A phenylalanine on a helix of the target lies at the heart of this binding site, with hydrophobic side chains beside it and charged ones around the rim. The target is a RelE/ParE family toxin from a type II toxin-antitoxin system of Desulfovibrionales, and the binder is a 119-residue nanobody. All structures and binding outcomes here are computed predictions, not laboratory measurements.

Target sequence: MAGDDAAWAVGFTRRAEEDLRGIFAFLSENDGPDIAEAILEKFVRARDSLKELPDRGRIPPELQRVNILSYREIQVAPYRVIYQVNKAAREVYIHVVADGRRNFTELLRERLLMPPVSG

Starting nanobody, numbered sequentially rather than by an antibody scheme: QVQLVESGGGLVQAGGSLRLSCAASGSIGSWSVMGWYRQAPGKQRELVATIDSDGITSYADSVKGRFTISRDNAKNTVYLQMNSLKPEDTAVYYCRHYVLSSRGLSGYWGQGTQVTVSS

Here is the predicted structure of the unmutated complex.
């Protein structure tokens, strides 16, 4: 009998991985290792929360205004974490991690809504 | 899962040196941050030093110039060279390892190794 593994898998897209690396590098340089490590721990906890409560986030207002309802967000202050839930696969994918003071209308358009540019 | 094994702790007189090791086994992600924390009796755990998979290091102010963190990627091992030790360096030293993989960001702790610096 296989175990009843109903836990959600939570992953990062390639671009979201780059977001995390950049945040850690920036904080290490500008705020020191204590702050940089603390933010990594908060992201670990945020990941764990999405494994149990994938629907806990709100719809980003910037996307809701244009009737795009397929993304959700949680906050790891001062960062916003933008993700999608695939219920059929029981997967959560984190697409964007960025400082909440940025212009998210443009950021989310570029990261989530623009088609790939061919070569 | 990643398992961490610390070694190299012990009793040393003030002014002396110790070298701590933290060997990591198991799956390594595309990016990681390895580091040392310490906790003295009655105090909060504090970060000592970090090194990421690109070799970028950071140090707490209290250890700069005396401690050096380094990494042997072939052995997946991080080292903390501790010179000019002081009684206030007495603590349990813990290895911490953040790993970014296809399953997201995960953090692992070692069990700790005692460092005692006598006057």
């Amino acid at each position: 009998m296989a175990g009843d593994d109903a836990a959600w898998a939570v992953g990062f897209t390639r671009r979201a991985e780059e977001d995390l690396r950049g945040i850690f590098a920036f904080l290490s340089e500008n705020d020191g290792p204590d702050i940089a490590e603390a933010i990594l721990e908060k992201f670990v906890r945020a990941r764990d929360s999405l494994k149990e409560l994938p629907d806990r986030g709100r719809i980003p207002p910037e996307l809701q205004r244009v009737n795009i309802l397929s993304y959700r967000e949680i906050q790891v202050a001062p960062y916003r974490v933008i993700y999608q839930v695939n219920k059929a696969a029981r997967e959560v994918y984190i697409h964007v991690v960025a400082d909440g003071r940025r212009n998210f209308t443009e950021l989310l358009r570029e990261r989530l809504l623009m088609p790939p540019v061919s070569g | 899962q990643v398992q961490l094994v610390e070694s190299g702790g012990g009793l040393v007189q003030a002014g002396g040196s110790l070298r701590l090791s933290c060997a990591a086994s198991g799956s390594i992600g595309s990016w990681s941050v390895m580091g040392w924390y310490r906790q003295a009796p009655g105090k909060q755990r504090e970060l000592v030093a970090t090194i990421d998979s690109d070799g970028i290091t950071s140090y707490a102010d209290s250890v700069k110039g005396r401690f050096t963190i380094s990494r042997d990627n072939a052995k997946n091992t991080v080292y903390l060279q501790m010179n000019s030790l002081k009684p206030e360096d007495t603590a349990v030293y813990y290895c911490r390892h953040y790993v970014l993989s296809s399953r997201g960001l995960s953090g692992y702790w070692g069990q700790g190794t005692q460092v005692t610096v006598s006057s």

In the starting model, the binder's W31 and V33 rest against that phenylalanine, target F24, while CDR3 reaches across target L40 and V44. Each round mutates the running best, which begins as this design.

## Round 1

If R96K+Y98E+S106R were made, would you expect a stronger or weaker binder?

Result: Much weaker, by prediction. In CDR3, R96 forms a salt bridge with target E41, Y98 hydrogen-bonds to E41 while lying across target E37, L40 and V44, and S106 grazes target R47. The variant cannot be placed reliably. A glutamate at 98 would plausibly be repelled by the target's glutamates, though any of the mutations could contribute.

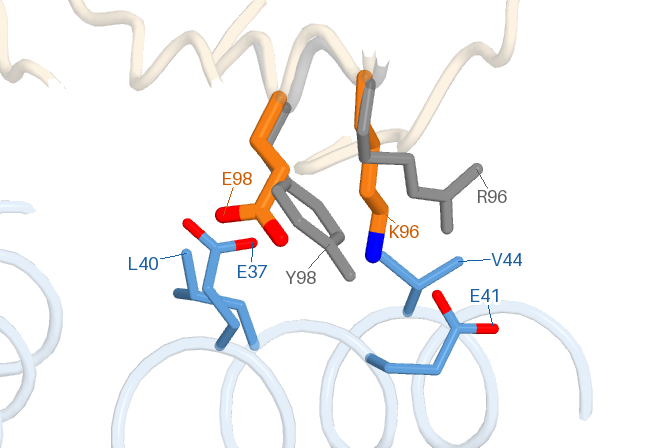
Y98E and R96K are overlaid on the earlier pose near target E37 and E41, with old side chains gray, new ones orange and target residues blue. The close-ups each come from a single predicted structure, whose polar contacts are dashed; the text counts only contacts that most of the models share.

## Round 2

Would the T50R variant bind more weakly than the running best, or more strongly?

Result: More weakly, the prediction says. T50 in CDR2 only brushes target P33, and the variant has no dependable pose. A long, charged arginine may not fit where the short threonine sits.

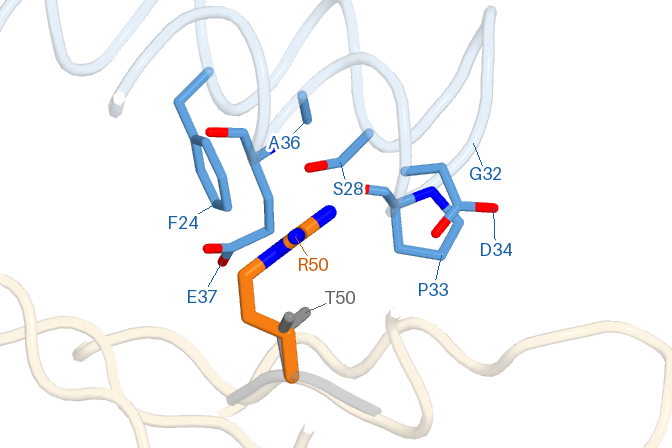
T50R is overlaid on the earlier pose near target F24, P33 and E37.

## Round 3

If you tried L100F, what outcome for binding would you anticipate?

Result: A predicted decline. L100 in CDR3 nestles against target F12, E17 and L20. The variant's placement is uncertain, but a rigid ring may be too bulky here, even though it keeps the position hydrophobic.

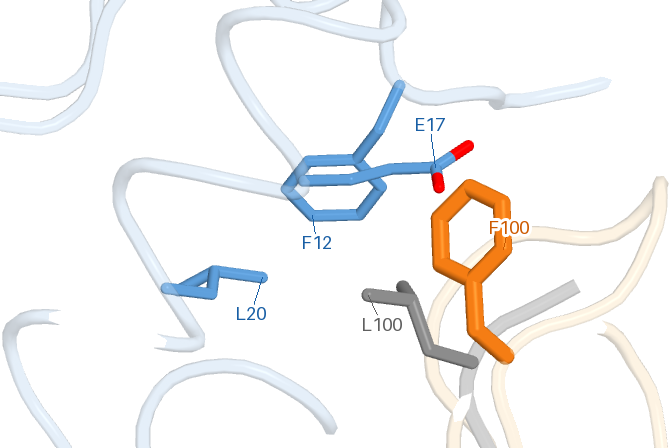
L100F is shown with target F12, E17 and L20.

## Round 4

How would you sum up the binding consequence of W31T+Y59R+L100R?

Result: A steep predicted decline. W31 in CDR1 covers target R21, F24 and L40, L100 meets target F12 and L20, and Y59 in CDR2 skims target P33. No trustworthy pose emerges. Losing the broad tryptophan ring and putting a charge against hydrophobic residues are both plausible costs, which this round cannot separate.

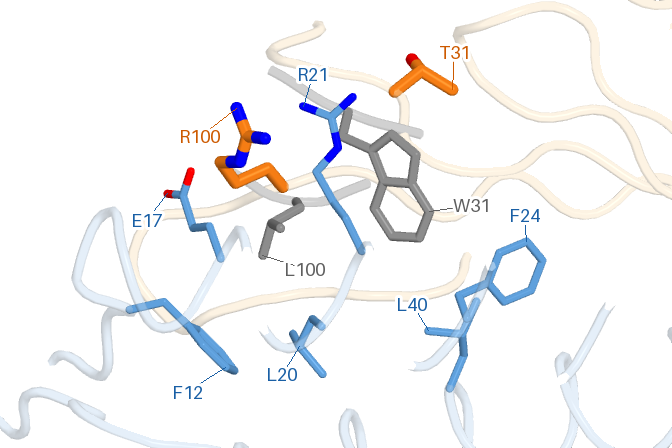
L100R and W31T are overlaid on the earlier pose near target F12, L20, R21 and F24.

## Round 5

What would V33F do to complex formation with the target?

Result: Complex formation is predicted to be disfavoured. V33 in CDR1 fits against target F24 and L40, whereas the variant's contacts are unresolved. The space probably suits a compact side chain better than an aromatic ring.

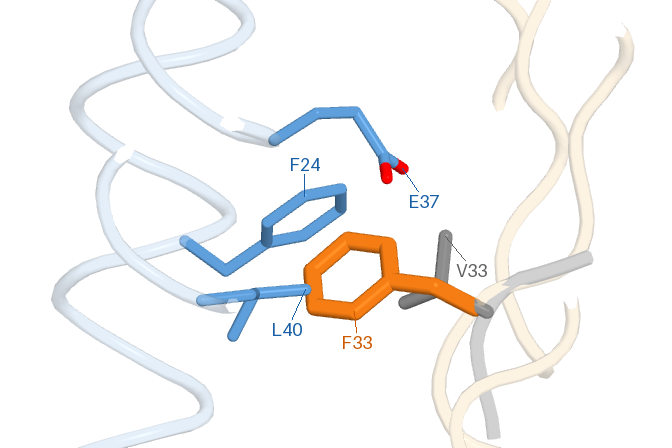
V33F is overlaid on the earlier pose near target F24, E37 and L40.

## Round 6

Would you call T57P+G104L+L105A a stronger or weaker binder?

Result: Weaker, as computed. L105 in CDR3 touches target L40, F43 and V44, G104 passes close to the target's strand at V10 to F12, and T57 in CDR2 makes no lasting contact. The variant lacks a reliable pose. Alanine may give up hydrophobic packing, while the new leucine and proline may strain their loops.

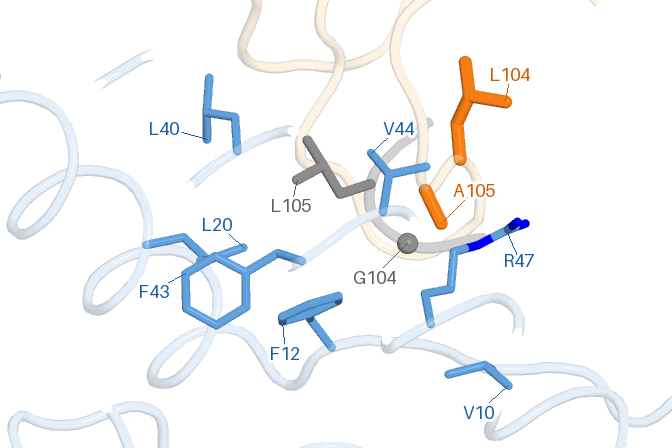
L105A and G104L are overlaid on the earlier pose near target V10, F12, F43 and V44.

## Round 7

Would S58G+Y98W+S106P bind more weakly than the running best, or more strongly?

Result: Weaker binding is expected. S58 in CDR2 leans on target P33, Y98 hydrogen-bonds to target E41, and S106 lies at the edge of the interface. The new contacts cannot be read with confidence. Tryptophan lacks tyrosine's hydroxyl, and glycine and proline alter backbone flexibility, so several causes are possible.

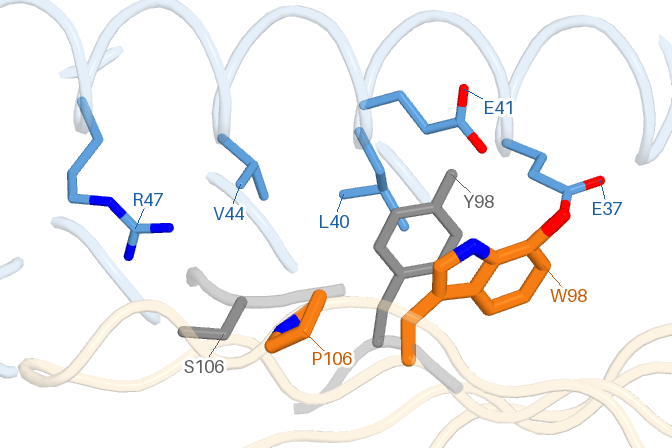
Y98W and S106P are shown with target E37, E41, V44 and R47.

## Round 8

If you tried D54Y+I56V+L105F, what would you anticipate for binding?

Result: A large predicted improvement, and this becomes the running best. In CDR2, Y54 packs against target R21 in place of D54's salt bridge, and V56 meets target A25 where I56 had no steady partner. F105 keeps leucine's contacts with target L40, F43 and V44 and adds F12 and L20. Target L20 also trades contact with the binder's L100 for W31. Broader packing plausibly explains the gain, but this round alone credits no single mutation.

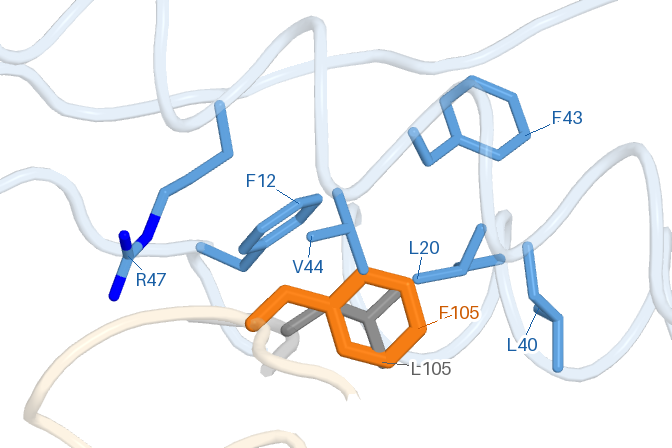
L105F is shown with target F12, L20, L40, F43 and V44.

## Round 9

In brief, what is the binding consequence of Y54D+Y59V+G107M?

Result: A sharp predicted decline. The binder loses the Y54 ring that lies against target R21, and no convincing pose remains. Y59 and CDR3's G107 only graze target P33 and V44, respectively, although a methionine at 107 could crowd the helix.

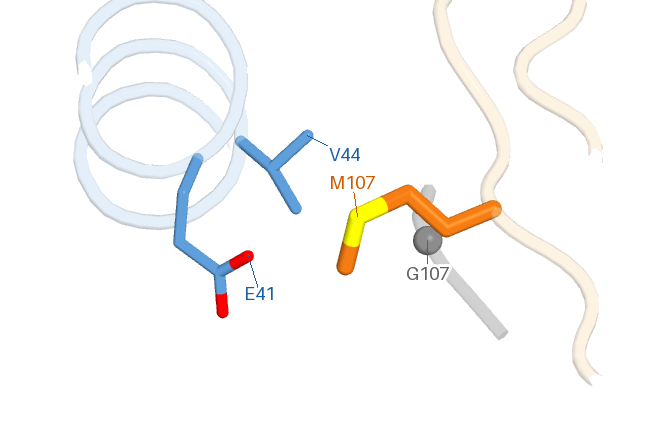
G107M is shown with target E41 and V44.

## Round 10

How would S106R affect complex formation?

Result: Complex formation is predicted to be strongly disfavoured. In the running best, S106 hydrogen-bonds to target R47. The variant cannot be positioned reliably, but arginine would bring bulk and a like charge beside R47. This mutation may therefore account for part of the loss in round 1.

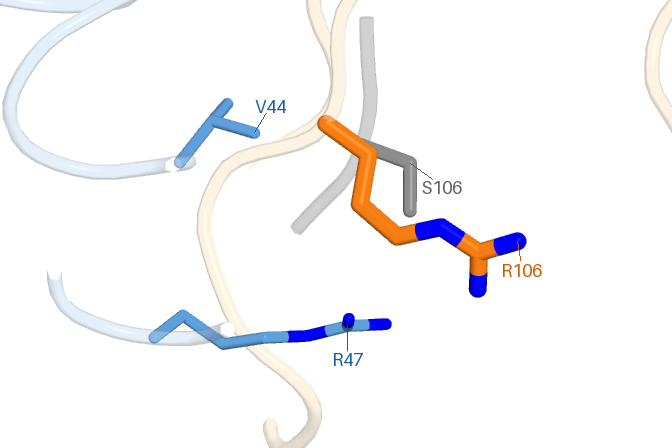
S106R is overlaid on the earlier pose near target V44 and R47.

## Round 11

If S30F+V33N+Y98K were made, would the binder be stronger or weaker?

Result: Far weaker, by prediction. S30 in CDR1 hydrogen-bonds to target E17, V33 touches target F24 and L40, and Y98 now hydrogen-bonds to both target E37 and E41. The variant's pose is uncertain. Each mutation plausibly removes a useful interaction, and any attraction between lysine and the glutamates seems too little to compensate.

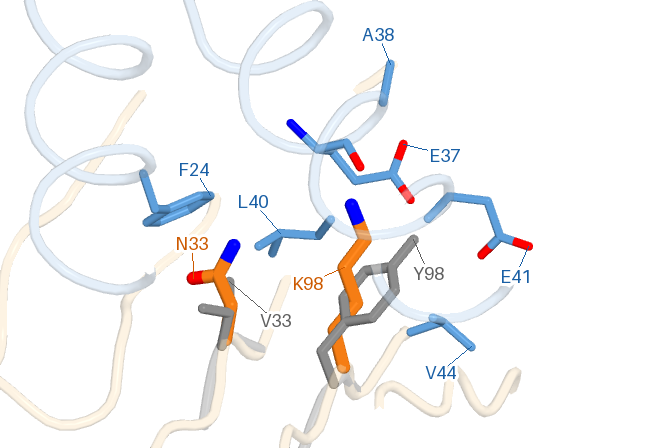
Y98K and V33N are overlaid on the earlier pose near target F24, E37, L40 and E41.

## Round 12

Would S58I bind the target more weakly than the running best, or more strongly?

Result: More weakly, as modelled. The binder's S58 touches target P33 and hydrogen-bonds to the backbone of target S28. Isoleucine packs against target F24, S28 and P33 but cannot make that bond. The added packing apparently does not repay the loss of the hydroxyl.

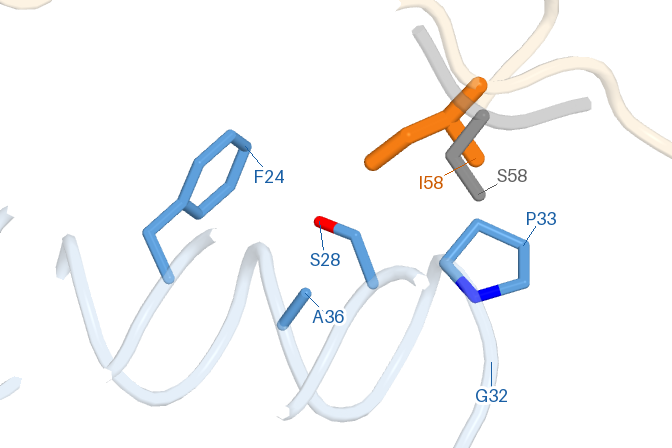
S58I is shown with target F24, S28 and P33.

## Round 13

What outcome for binding would you anticipate from Y54D alone?

Result: A large predicted decline. Y54 rests on target R21, and restoring aspartate leaves no dependable pose, despite its salt bridge in the starting design. This isolates Y54 as an important part of the round 8 design. Arginine offers a flat charged group and a hydrocarbon stem, which a ring may exploit better than a carboxylate does here.

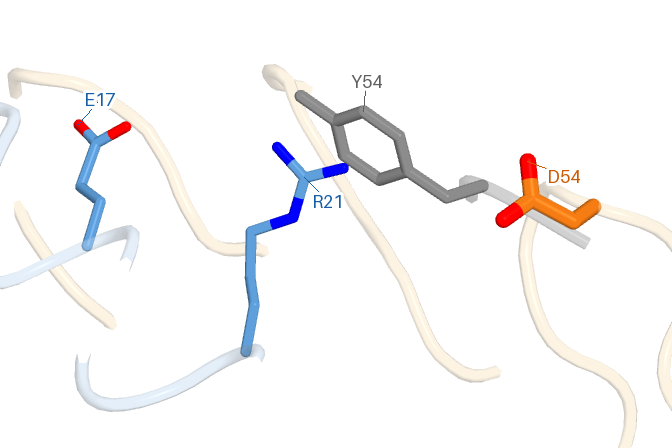
Y54D is shown with target E17 and R21.

## Round 14

Which verdict describes the binding consequence of L100N?

Result: Improvement, by prediction, and L100N joins the running best. Leucine only packs against target F12 and E17. Asparagine still touches F12 and hydrogen-bonds to both its backbone and E17. The binder's F105 gains a backbone-to-backbone hydrogen bond with target V10, although W31 and F105 lose contact with target L40. A small amide seems to satisfy this polar strand edge better than leucine or the larger residues tried earlier.

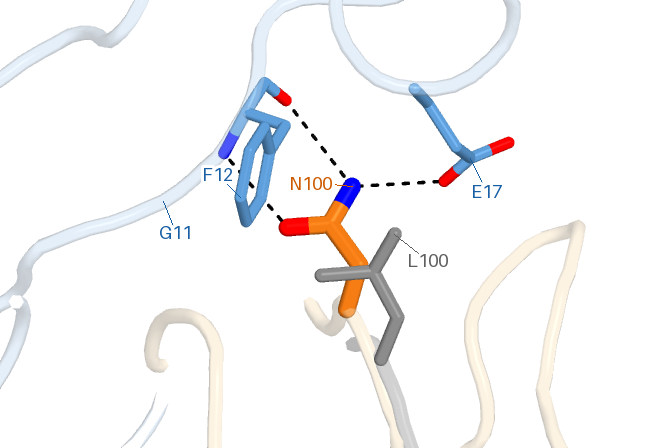
L100N is shown with target G11, F12 and E17.

## Round 15

What would I28S+S106A+G107A do to complex formation?

Result: Complex formation is predicted to be favoured, and all three mutations enter the running best. Binder position 28, in CDR1, has no steady contact before or after. A106 gives up serine's hydrogen bond and merely brushes target R47, while A107 grazes target V44, as glycine did, and also R47. W31 regains target L40, and F105 loses target L20. These contacts do not readily explain the gain.

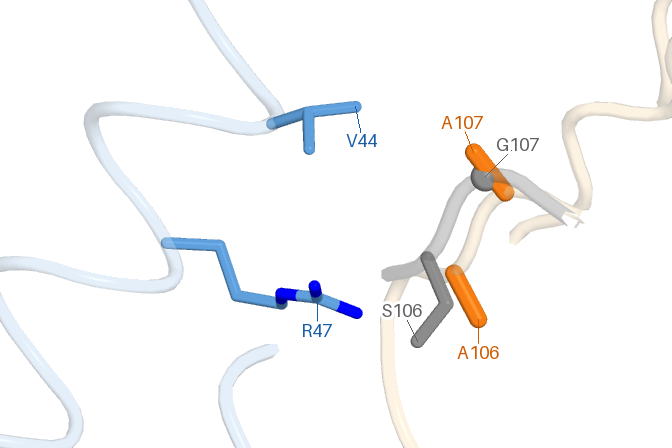
S106A and G107A are shown with target V44 and R47.

## Round 16

Would S58N+Y59F+Y98S make a stronger or weaker binder?

Result: Much weaker, as computed, and the nanobody adopts a different pose. Position 58 leaves target S28 and P33 to hydrogen-bond with the backbone of target A7, and position 59 loses its light touch on P33. S98 bonds to target E91, abandoning the helix around E37 and E41. Removing the Y98 ring may undermine the original pose, but its effect is not isolated.

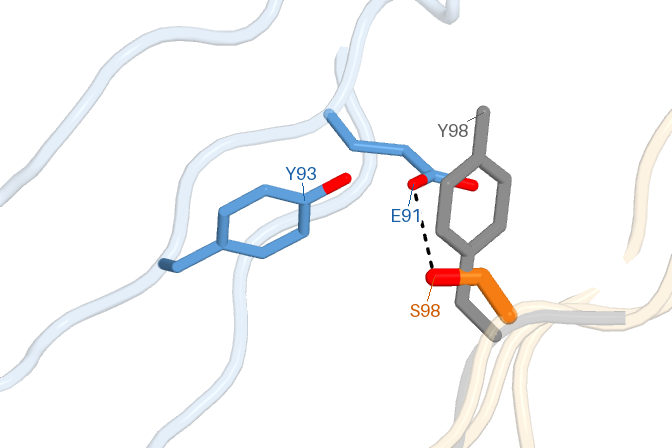
Y98S is shown near target E91 and Y93, with the earlier binder overlaid on the variant's pose.

## Round 17

Would T50G+V56K+R96H bind more weakly than the running best, or more strongly?

Result: Far weaker binding is predicted. T50 skims target F24 and P33, V56 sits against target A25, and R96 pairs with target E41. The variant has no credible placement. A shorter, mostly neutral histidine probably forfeits the salt bridge, while lysine may suit the small hydrophobic contact poorly and glycine may loosen CDR2.

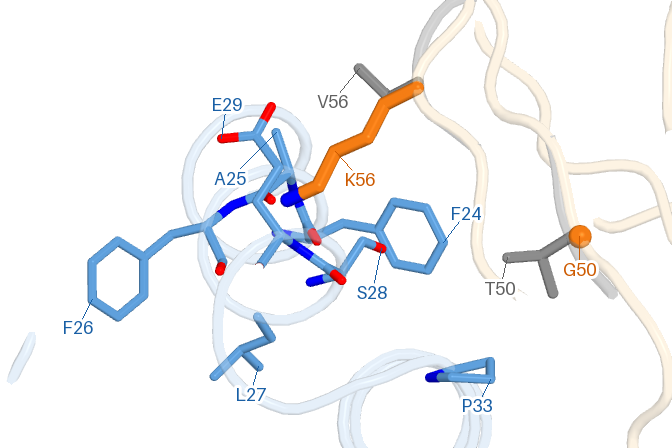
V56K and T50G are overlaid on the earlier pose near target F24, A25 and P33.

## What the predictions favour

The overall best is the round 15 design, I28S+D54Y+I56V+L100N+L105F+S106A+G107A. It is predicted to bind far better than the start, and its interface is modelled with confidence.

Final sequence: QVQLVESGGGLVQAGGSLRLSCAASGSSGSWSVMGWYRQAPGKQRELVATIDSYGVTSYADSVKGRFTISRDNAKNTVYLQMNSLKPEDTAVYYCRHYVNSSRGFAAYWGQGTQVTVSS

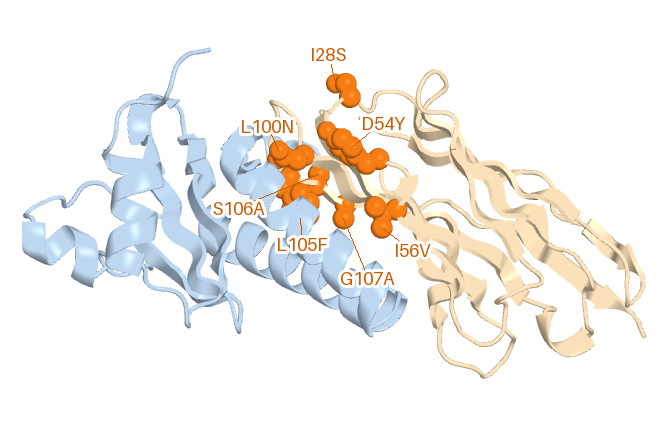
The whole final complex is shown with the target pale blue, the binder pale orange and side chains that differ from the start as orange spheres.

The predictions favour aromatic rings spread over the target's helices: binder W31 on target L20, R21, F24 and L40, Y54 on target R21, Y98 on target L40 and V44, and F105 among target F12, F43 and V44. Only Y54 is tested alone, so support for the others comes from contacts and combined mutations. Compact valines at binder positions 33 and 56 complete the packing.

Around this core, they favour well-matched polar groups. The binder's N100 bonds to target E17 and the F12 backbone, and S58 to the backbone of target S28. Binder S30, Y37, R96 and Y98 supply further partners for the target's E17, E37 and E41. Small residues suit binder positions 106 and 107.

Single mutations argue against phenylalanine at binder positions 33 and 100, arginine at 50 and 106, isoleucine at 58 and aspartate at 54. On this target, neither extra hydrophobic contact nor an opposite charge is enough to improve predicted binding unless the side chain also fits its place.